# Fitting a minibinder to the helices of FlgN

The site on FlgN, a flagellar protein from a Verrucomicrobiales bacterium, posed a problem of mixed chemistry. Its helices displayed leucine, isoleucine and valine alongside glutamine, serine and histidine. Covering nonpolar side chains is generally favorable, but taking water away from polar ones is costly unless they find new hydrogen-bond partners. A 75-residue helical minibinder had to accommodate both.

Target sequence: MMYIGPNSRNLAPDENPHLDELIDALRGEMLQYSGLLVMLREQEKHILGQQPADIVASAGQMSEQLTRVANARNQREKCMQSYISELDEALLKRQLSSQALGNRRRLLTELIAQINNLLHEIQDHLKRNHDLLIDTLIPNQKILDRIVWN

Starting binder: MVKELLEKVIKILDSKLAEKLKKLYKKMEKAEDKEEKDVLLMIFFAVVQIAIMHHHGWGHPDDEEEIEKLLDAVL

A model of the two together, with the target as the first chain:
Amino acid sequence: MMYIGPNSRNLAPDENPHLDELIDALRGEMLQYSGLLVMLREQEKHILGQQPADIVASAGQMSEQLTRVANARNQREKCMQSYISELDEALLKRQLSSQALGNRRRLLTELIAQINNLLHEIQDHLKRNHDLLIDTLIPNQKILDRIVWN
Amino acid sequence: MVKELLEKVIKILDSKLAEKLKKLYKKMEKAEDKEEKDVLLMIFFAVVQIAIMHHHGWGHPDDEEEIEKLLDAVL
């Protein structure tokens, strides 16, 4: 005997297109933050190896990645606004209580938490890379003095 | 590559800092000593990185002051 619930009258998946789009947009945004973090880790290696040409090249790659991050964030913001509008309308007319919707809301919460962790790691790595770079200048004080005096 | 980064970053810096970054680039072109060129490149990168990250919303309120300090160290 096959059970198809009372709310499965061929409407379930197509009734929540904004939530699915939001989940996809959050995954795309998370991918771009992960890519940025990878680039920061590679940049750290170049700074520690004191490879000036590679360090400068990483700045160009970083600029391109930041554009991809901004585009993904903008797409997610649009999807979030559409989802919020759909959610408010549904709450006004009837309760949202299906098990599938609850599981997707849990997924949404988990994705937001993962993004926030990535944002924290990115900020920490930016500070670390900056501090490491400044530390490379300390042993070059004689060179810096020569540059300025000439 | 370095010239392309310069052109991009001077568009997002205020005019005072942009002029100082141009002066740094000219010093880099004139430098014949490898050690001097490498130090100038590292300072150029530090300024460019702060400017790019600040422009995209990852910056701090002190970023312009930090950029100016770095540039003034070699100008």
């Amino acid at each position: 005997m096959m059970y198809i619930g009372p709310n499965s009258r061929n409407l379930a998946p197509d009734e929540n297109p904004h939530l699915d789009e939001l989940i996809d947009a959050l995954r795309g945004e998370m991918l771009q933050y992960s890519g940025l973090l990878v680039m920061l880790r590679e940049q750290e290696k170049h700074i520690l190896g004191q490879q000036p040409a590679d360090i400068v090249a990483s700045a160009g790659q970083m600029s391109e990645q930041l554009t991809r991050v901004a585009n993904a964030r903008n797409q997610r913001e649009k999807c979030m606004q559409s989802y919020i509008s759909e959610l408010d309308e549904a709450l006004l007319k009837r309760q949202l209580s299906s098990q599938a919707l609850g599981n997707r809301r849990r997924l949404l919460t988990e994705l937001i938490a993962q993004i926030n962790n990535l944002l924290h790691e990115i900020q920490d790595h930016l500070k670390r890379n900056h501090d490491l770079l400044i530390d490379t200048l300390i042993p070059n004080q004689k060179i810096l003095d020569r540059i300025v005096w000439n | 590559m370095v010239k392309e980064l310069l052109e991009k970053v001077i568009k997002i810096l205020d005019s005072k800092l942009a002029e100082k970054l141009k002066k740094l680039y000219k010093k880099m072109e004139k430098a014949e000593d490898k050690e001097e060129k490498d130090v100038l490149l590292m300072i150029f990168f530090a300024v460019v990185q702060i400017a790019i990250m600040h422009h995209h919303g990852w910056g701090h309120p002190d970023d312009e002051e930090e950029i100016e300090k770095l540039l003034d160290a070699v100008l």

Every verdict on binding, like every structure, came from computation rather than measurement. In each round, a script mutated the best design so far, called the parent. Residues below belong to the binder unless assigned to the target, FlgN.

## Round 1: p.Val39Ala

I'd call p.Val39Ala roughly neutral for predicted binding. In helix 3, Val39 had touched target Asn140, Ile143, Leu144 and Ile147. Alanine lost the isoleucines, but neighboring Leu40 and Met42 picked up contacts, perhaps compensating for the smaller side chain. The parent was kept.

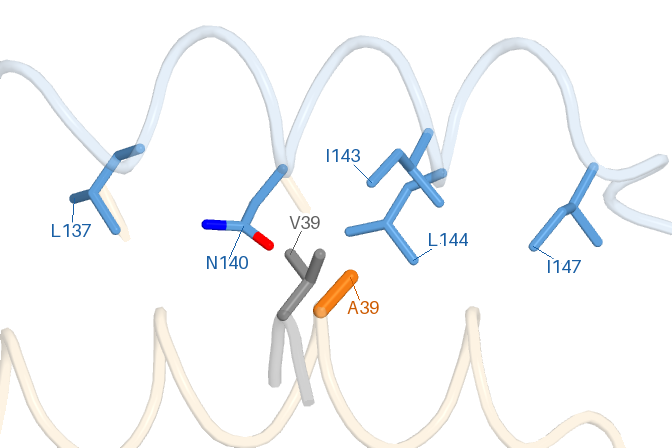
The p.Val39Ala site, with the old side chain gray, the new one orange, and target residues including Asn140, Ile143, Leu144 and Ile147 blue. Throughout, dashed lines are the polar contacts of just the one model drawn; some don't hold up in repeat predictions, and the text doesn't count them.

## Round 2: p.Glu66Lys

Relative to the parent, p.Glu66Lys was predicted to strongly disfavor complex formation. Glu66, in helix 4, had rested against target His130 and hydrogen-bonded to it, whereas lysine found no lasting partner. Replacing a negative hydrogen-bond acceptor with a positive donor probably spoiled that pairing. Glutamate stayed.

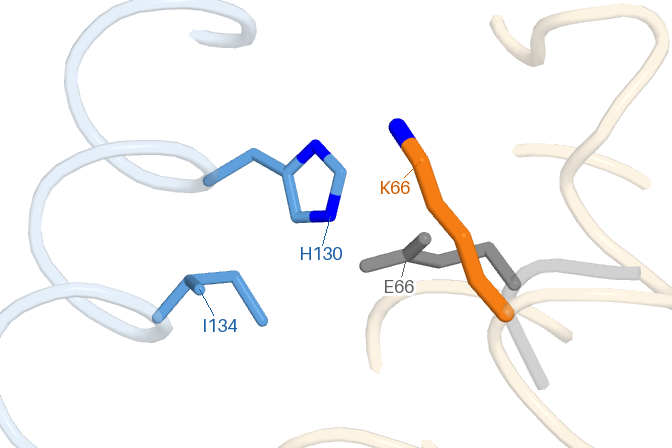
The p.Glu66Lys site with target His130 and Ile134.

## Round 3: p.Leu41Trp + p.Leu70Ile

When introduced into this binder, p.Leu41Trp + p.Leu70Ile impaired modelled binding. Despite its bulk, Trp41 in helix 3 reached only the partners leucine had, target Pro52 and Val56. In helix 4, position 70 went from grazing target Ile134 to lying against target Leu137. Glu66 also lost its packing against target His130, but the contacts did not clearly implicate either mutation. Both were dropped.

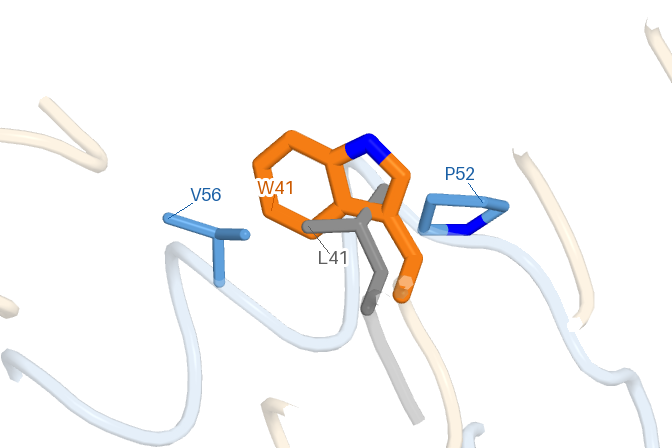
The p.Leu41Trp site with target Pro52 and Val56.

## Round 4: p.Glu35Tyr + p.Val74Leu

I'd call p.Glu35Tyr + p.Val74Leu a loser for predicted binding, by a wide margin. Tyr35 in helix 3 kept glutamate's contact with target Ile143, reached target Ile147 and hydrogen-bonded to target Asn140. Leu74 lost valine's faint contacts near FlgN's C-terminus, and the hydrogen bond from Lys8 to target Ser63 disappeared. Local gains evidently did not guarantee a better complex, and the parent stood.

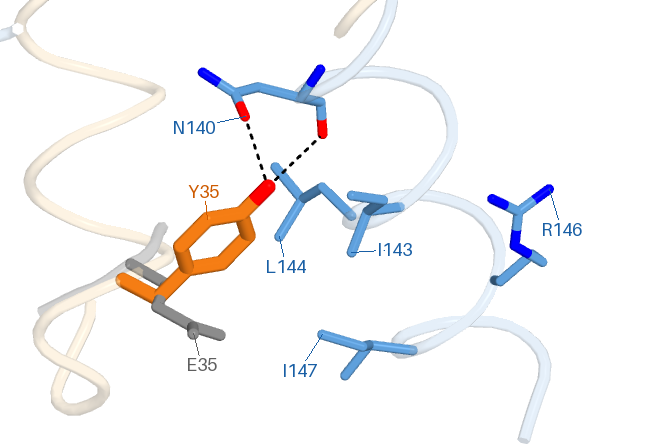
The p.Glu35Tyr site with target Asn140, Ile143 and Ile147.

## Round 5: p.Gln49Ile + p.Glu66Asp

Compared with the parent, p.Gln49Ile + p.Glu66Asp seemed to disfavor the modelled complex severely. In helix 3, Ile49 traded glutamine's hydrogen bond to target Gln43 for packing against target Gln43, Met62 and Leu133. The shorter Asp66 still hydrogen-bonded to target His130 but leaned on target Ile134 instead. An unsatisfied target amide or the shortened acid could have been responsible. Neither mutation was kept.

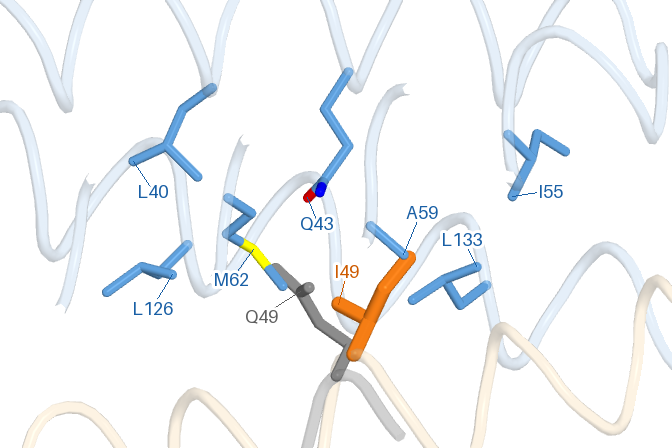
The p.Gln49Ile site with target Gln43, Met62 and Leu133.

## Round 6: p.Trp58Lys

Placed in this binder, p.Trp58Lys greatly impaired predicted binding. From its loop, Trp58 had nestled among target Tyr33, Leu36, Leu119, Ile122, Gln123 and Leu126. The variant could not be positioned reliably on FlgN, leaving its contacts unknown, but a charged, flexible chain presumably suited this largely nonpolar pocket poorly. It was discarded.

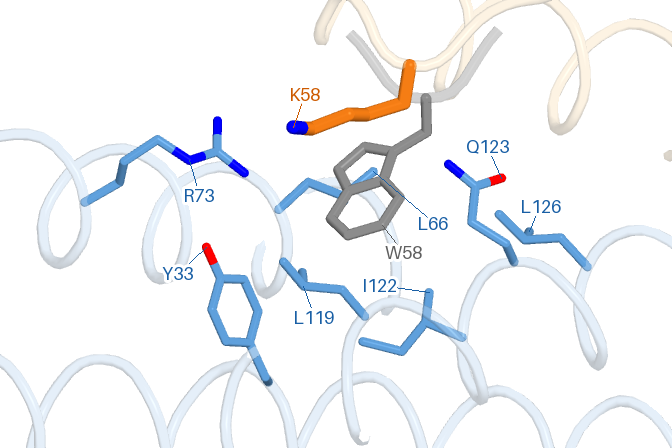
The p.Trp58Lys variant laid onto the parent's pose, with target Tyr33, Leu119, Ile122 and Leu126.

## Round 7: p.Met53Phe

I'd call p.Met53Phe a winner for predicted binding. Met53 in helix 3 had contacted target Leu66 and Leu126; phenylalanine kept these and extended to target Leu36 and Met62. Its rigid ring probably filled the hydrophobic space more completely, outweighing packing lost at Ala46 and Trp58. This variant became the parent.

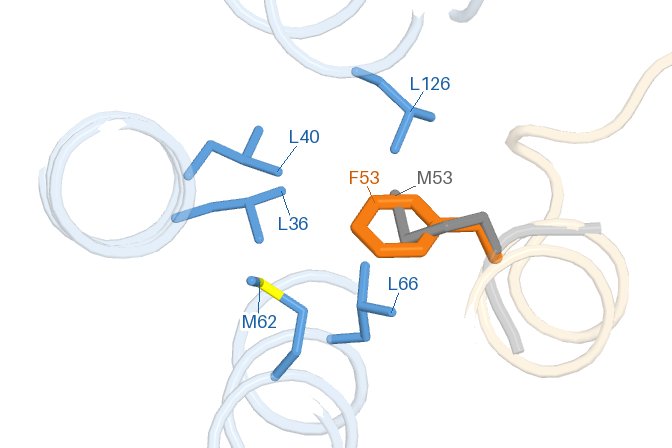
The p.Met53Phe site with target Leu36, Met62, Leu66 and Leu126.

## Round 8: p.Glu66His

Relative to the new parent, p.Glu66His was computed to disfavor complex formation sharply. Like lysine earlier, histidine lost glutamate's hold on target His130 and formed no stable replacement. The salt bridge from Glu36 to target Arg146 also vanished. Polarity alone apparently could not substitute for the carboxylate, and Glu66 remained.

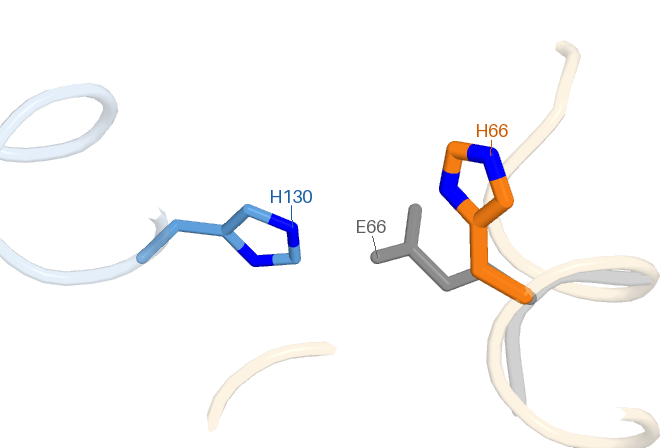
The p.Glu66His site with target His130.

## Round 9: p.Phe53Tyr

When introduced into the parent, p.Phe53Tyr badly impaired modelled binding. Tyrosine retained most of phenylalanine's partners and hydrogen-bonded to target Gln43, but lost target Leu36. The new bond may not have repaid the cost of burying a hydroxyl among nonpolar side chains. Phenylalanine stayed.

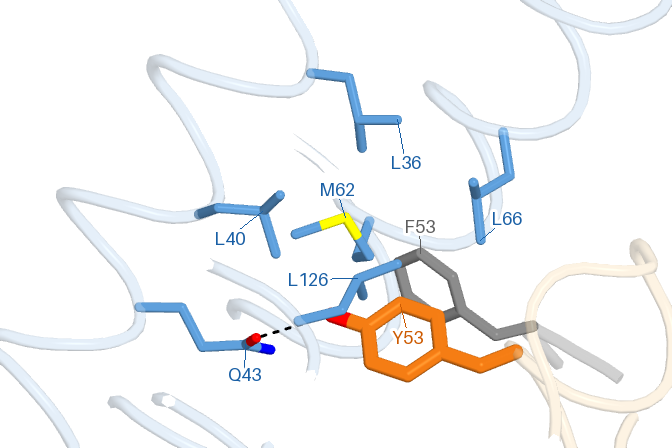
The p.Phe53Tyr site with target Leu36, Gln43, Met62 and Leu66.

## Round 10: p.Leu5Phe + p.Phe45Leu

I'd call p.Leu5Phe + p.Phe45Leu a loser for computed binding. In helix 1, Phe5 added target Gly60 to leucine's contacts. In helix 3, Phe45 had spanned target Gln43, Ile55, Val56, Ala59 and Leu133, whereas Leu45 held only target Ile55 and Val56. Losing the ring's reach across FlgN's helices was a plausible cause, though it was never tested alone. The pair was dropped.

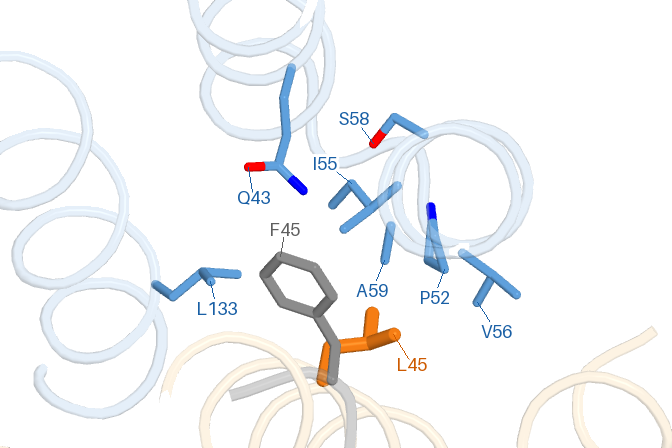
The p.Phe45Leu site with target Gln43, Ile55, Val56 and Leu133.

## Round 11: p.Leu40Ile + p.Ala46Leu

Against the parent, p.Leu40Ile + p.Ala46Leu seemed to leave predicted complex formation about unchanged. Both sat in helix 3. Ile40 preserved the contact with target Ile147, while Leu46 met target His130, Leu133 and Ile134, where alanine had only brushed that leucine. Met42 lost target Leu133, so packing may merely have been redistributed. The parent stood.

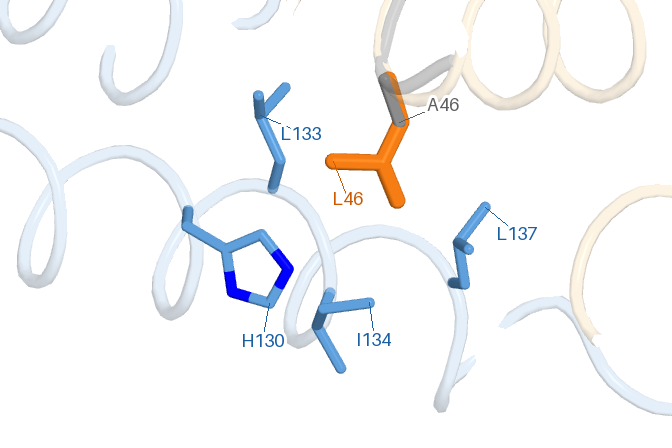
The p.Ala46Leu site with target His130, Leu133 and Ile134.

## Round 12: p.Phe45Tyr + p.Phe53Asn

Introduced together, p.Phe45Tyr + p.Phe53Asn greatly weakened predicted binding. Tyr45 gained a hydrogen bond to target Gln43 but lost target Val56. Small, polar Asn53 scarcely reached target Leu66 and Leu126, giving up the ring's broad packing. This fitted a preference for nonpolar bulk at position 53, although Tyr45 may have contributed. Neither was retained.

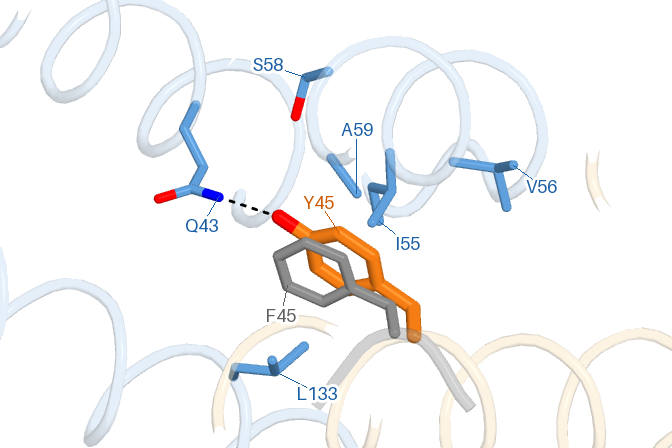
The p.Phe45Tyr site with target Gln43, Ile55, Val56 and Leu133.

## Round 13: p.Glu35Asp + p.Ile43Asp

I'd call p.Glu35Asp + p.Ile43Asp a loser for modelled binding. Along helix 3, Asp35 no longer reached target Ile143, and Asp43 only skimmed target Leu137 and Gln141, where isoleucine had rested against that leucine. Shorter reach and a charge beside nonpolar surface were both possible causes. The parent was kept.

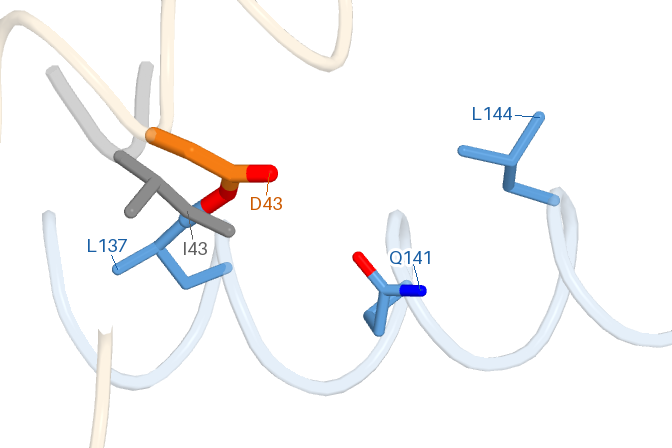
The p.Ile43Asp site with target Leu137, Gln141 and Leu144.

## Round 14: p.Ile52Val + p.Val74Ile

Relative to the parent, p.Ile52Val + p.Val74Ile was predicted to disfavor complex formation heavily. Val52 in helix 3 still touched target Ser63, and position 74 remained marginal, with isoleucine grazing target Val148. Hydrogen bonds from Lys8 and Lys27 disappeared, but they had also done so in milder setbacks. The contacts did not explain so large a loss, and both mutations were dropped.

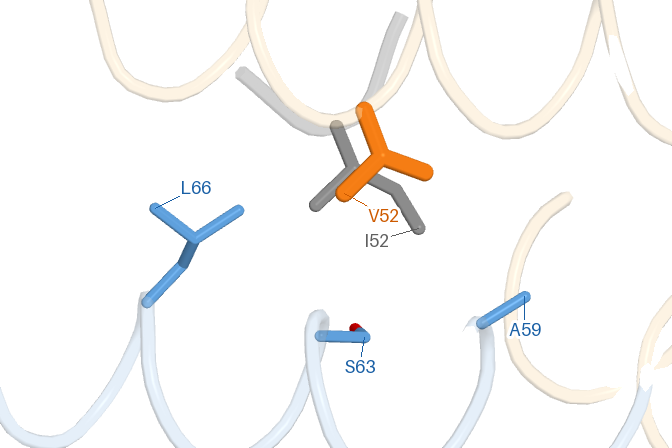
The p.Ile52Val site with target Ala59, Ser63 and Leu66.

## Round 15: p.Lys22Glu

In this binder, p.Lys22Glu had essentially no effect on expected binding. Neither side chain at this helix 2 position made lasting contact with FlgN, which probably explained why reversing the charge was tolerated. The mutation was not carried forward.

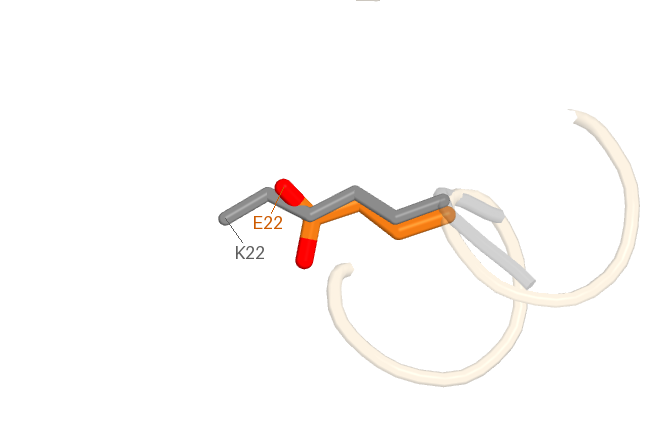
The p.Lys22Glu site, with no target residue near enough to draw.

## Round 16: p.Ile50Phe + p.Trp58Phe

I'd call p.Ile50Phe + p.Trp58Phe a winner for predicted binding. In the loop, Phe58 kept target Leu36, Leu119, Ile122 and Gln123, gave up target Met2 and Tyr33, and gained target Leu66. In helix 3, Ile50 had grazed target His130, while Phe50 had no persistent target partner. Nearby, Gln49 and Ile52 gained packing. The smaller ring at position 58 may have let the helix settle better, but an indirect effect of Phe50 could not be excluded. Both were kept.

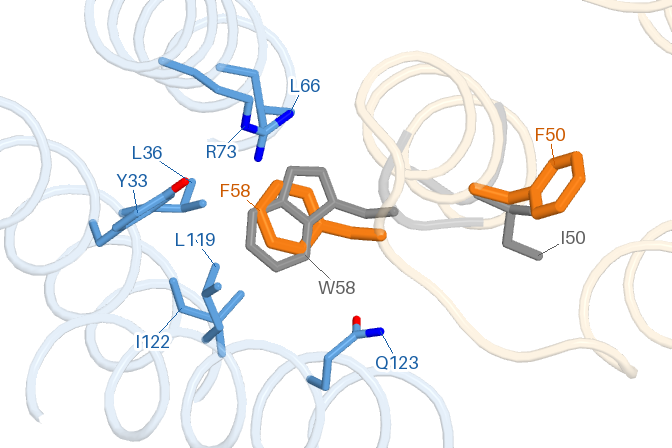
The p.Ile50Phe + p.Trp58Phe sites with target Leu36, Leu66, Leu119, Ile122 and Gln123.

## The final design and what FlgN asked of it

The best design carried p.Ile50Phe + p.Met53Phe + p.Trp58Phe. It was predicted to bind far better than the starting binder, and its interface was modelled with confidence.

Final binder: MVKELLEKVIKILDSKLAEKLKKLYKKMEKAEDKEEKDVLLMIFFAVVQFAIFHHHGFGHPDDEEEIEKLLDAVL

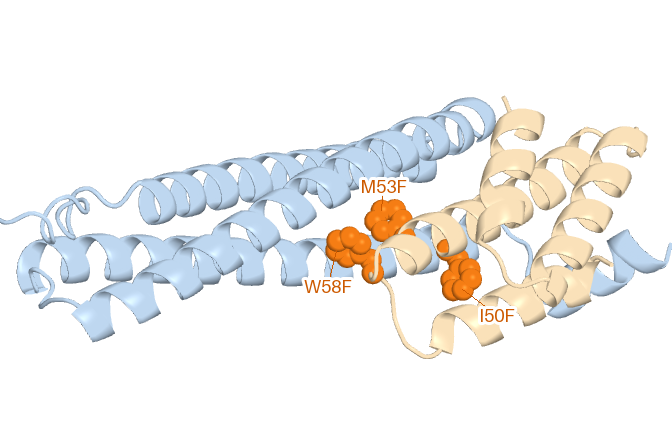
The whole final complex, with the target pale blue, the binder pale orange and the side chains that differ from the start as orange spheres.

The predictions favored an aromatic core on helix 3 and the following loop. Phe45 bridged target Ile55 and Leu133, Phe53 lay among target Leu36, Met62, Leu66 and Leu126, and a ring at position 58 covered target Leu119 and Ile122. The cleanest evidence came from position 53, where phenylalanine beat both methionine and tyrosine in single changes. Phenylalanine at position 58 was tested only alongside Phe50.

They also favored matched polar partners beside that core: glutamate at position 66 for target His130 and, less certainly, glutamine at position 49 for target Gln43. Paired mutations tentatively supported keeping isoleucine at positions 43 and 52, while positions 22, 39, 40 and 46 tolerated the changes tried.

The predictions argued against a hydroxyl at position 53, lysine at position 58, lysine or histidine at position 66, and probably loss of the ring at position 45. Overall, they favored nonpolar side chains fitted to FlgN's hydrophobic patches, with the central polar pairings left intact, over extra hydrogen bonds gained at the expense of that fit.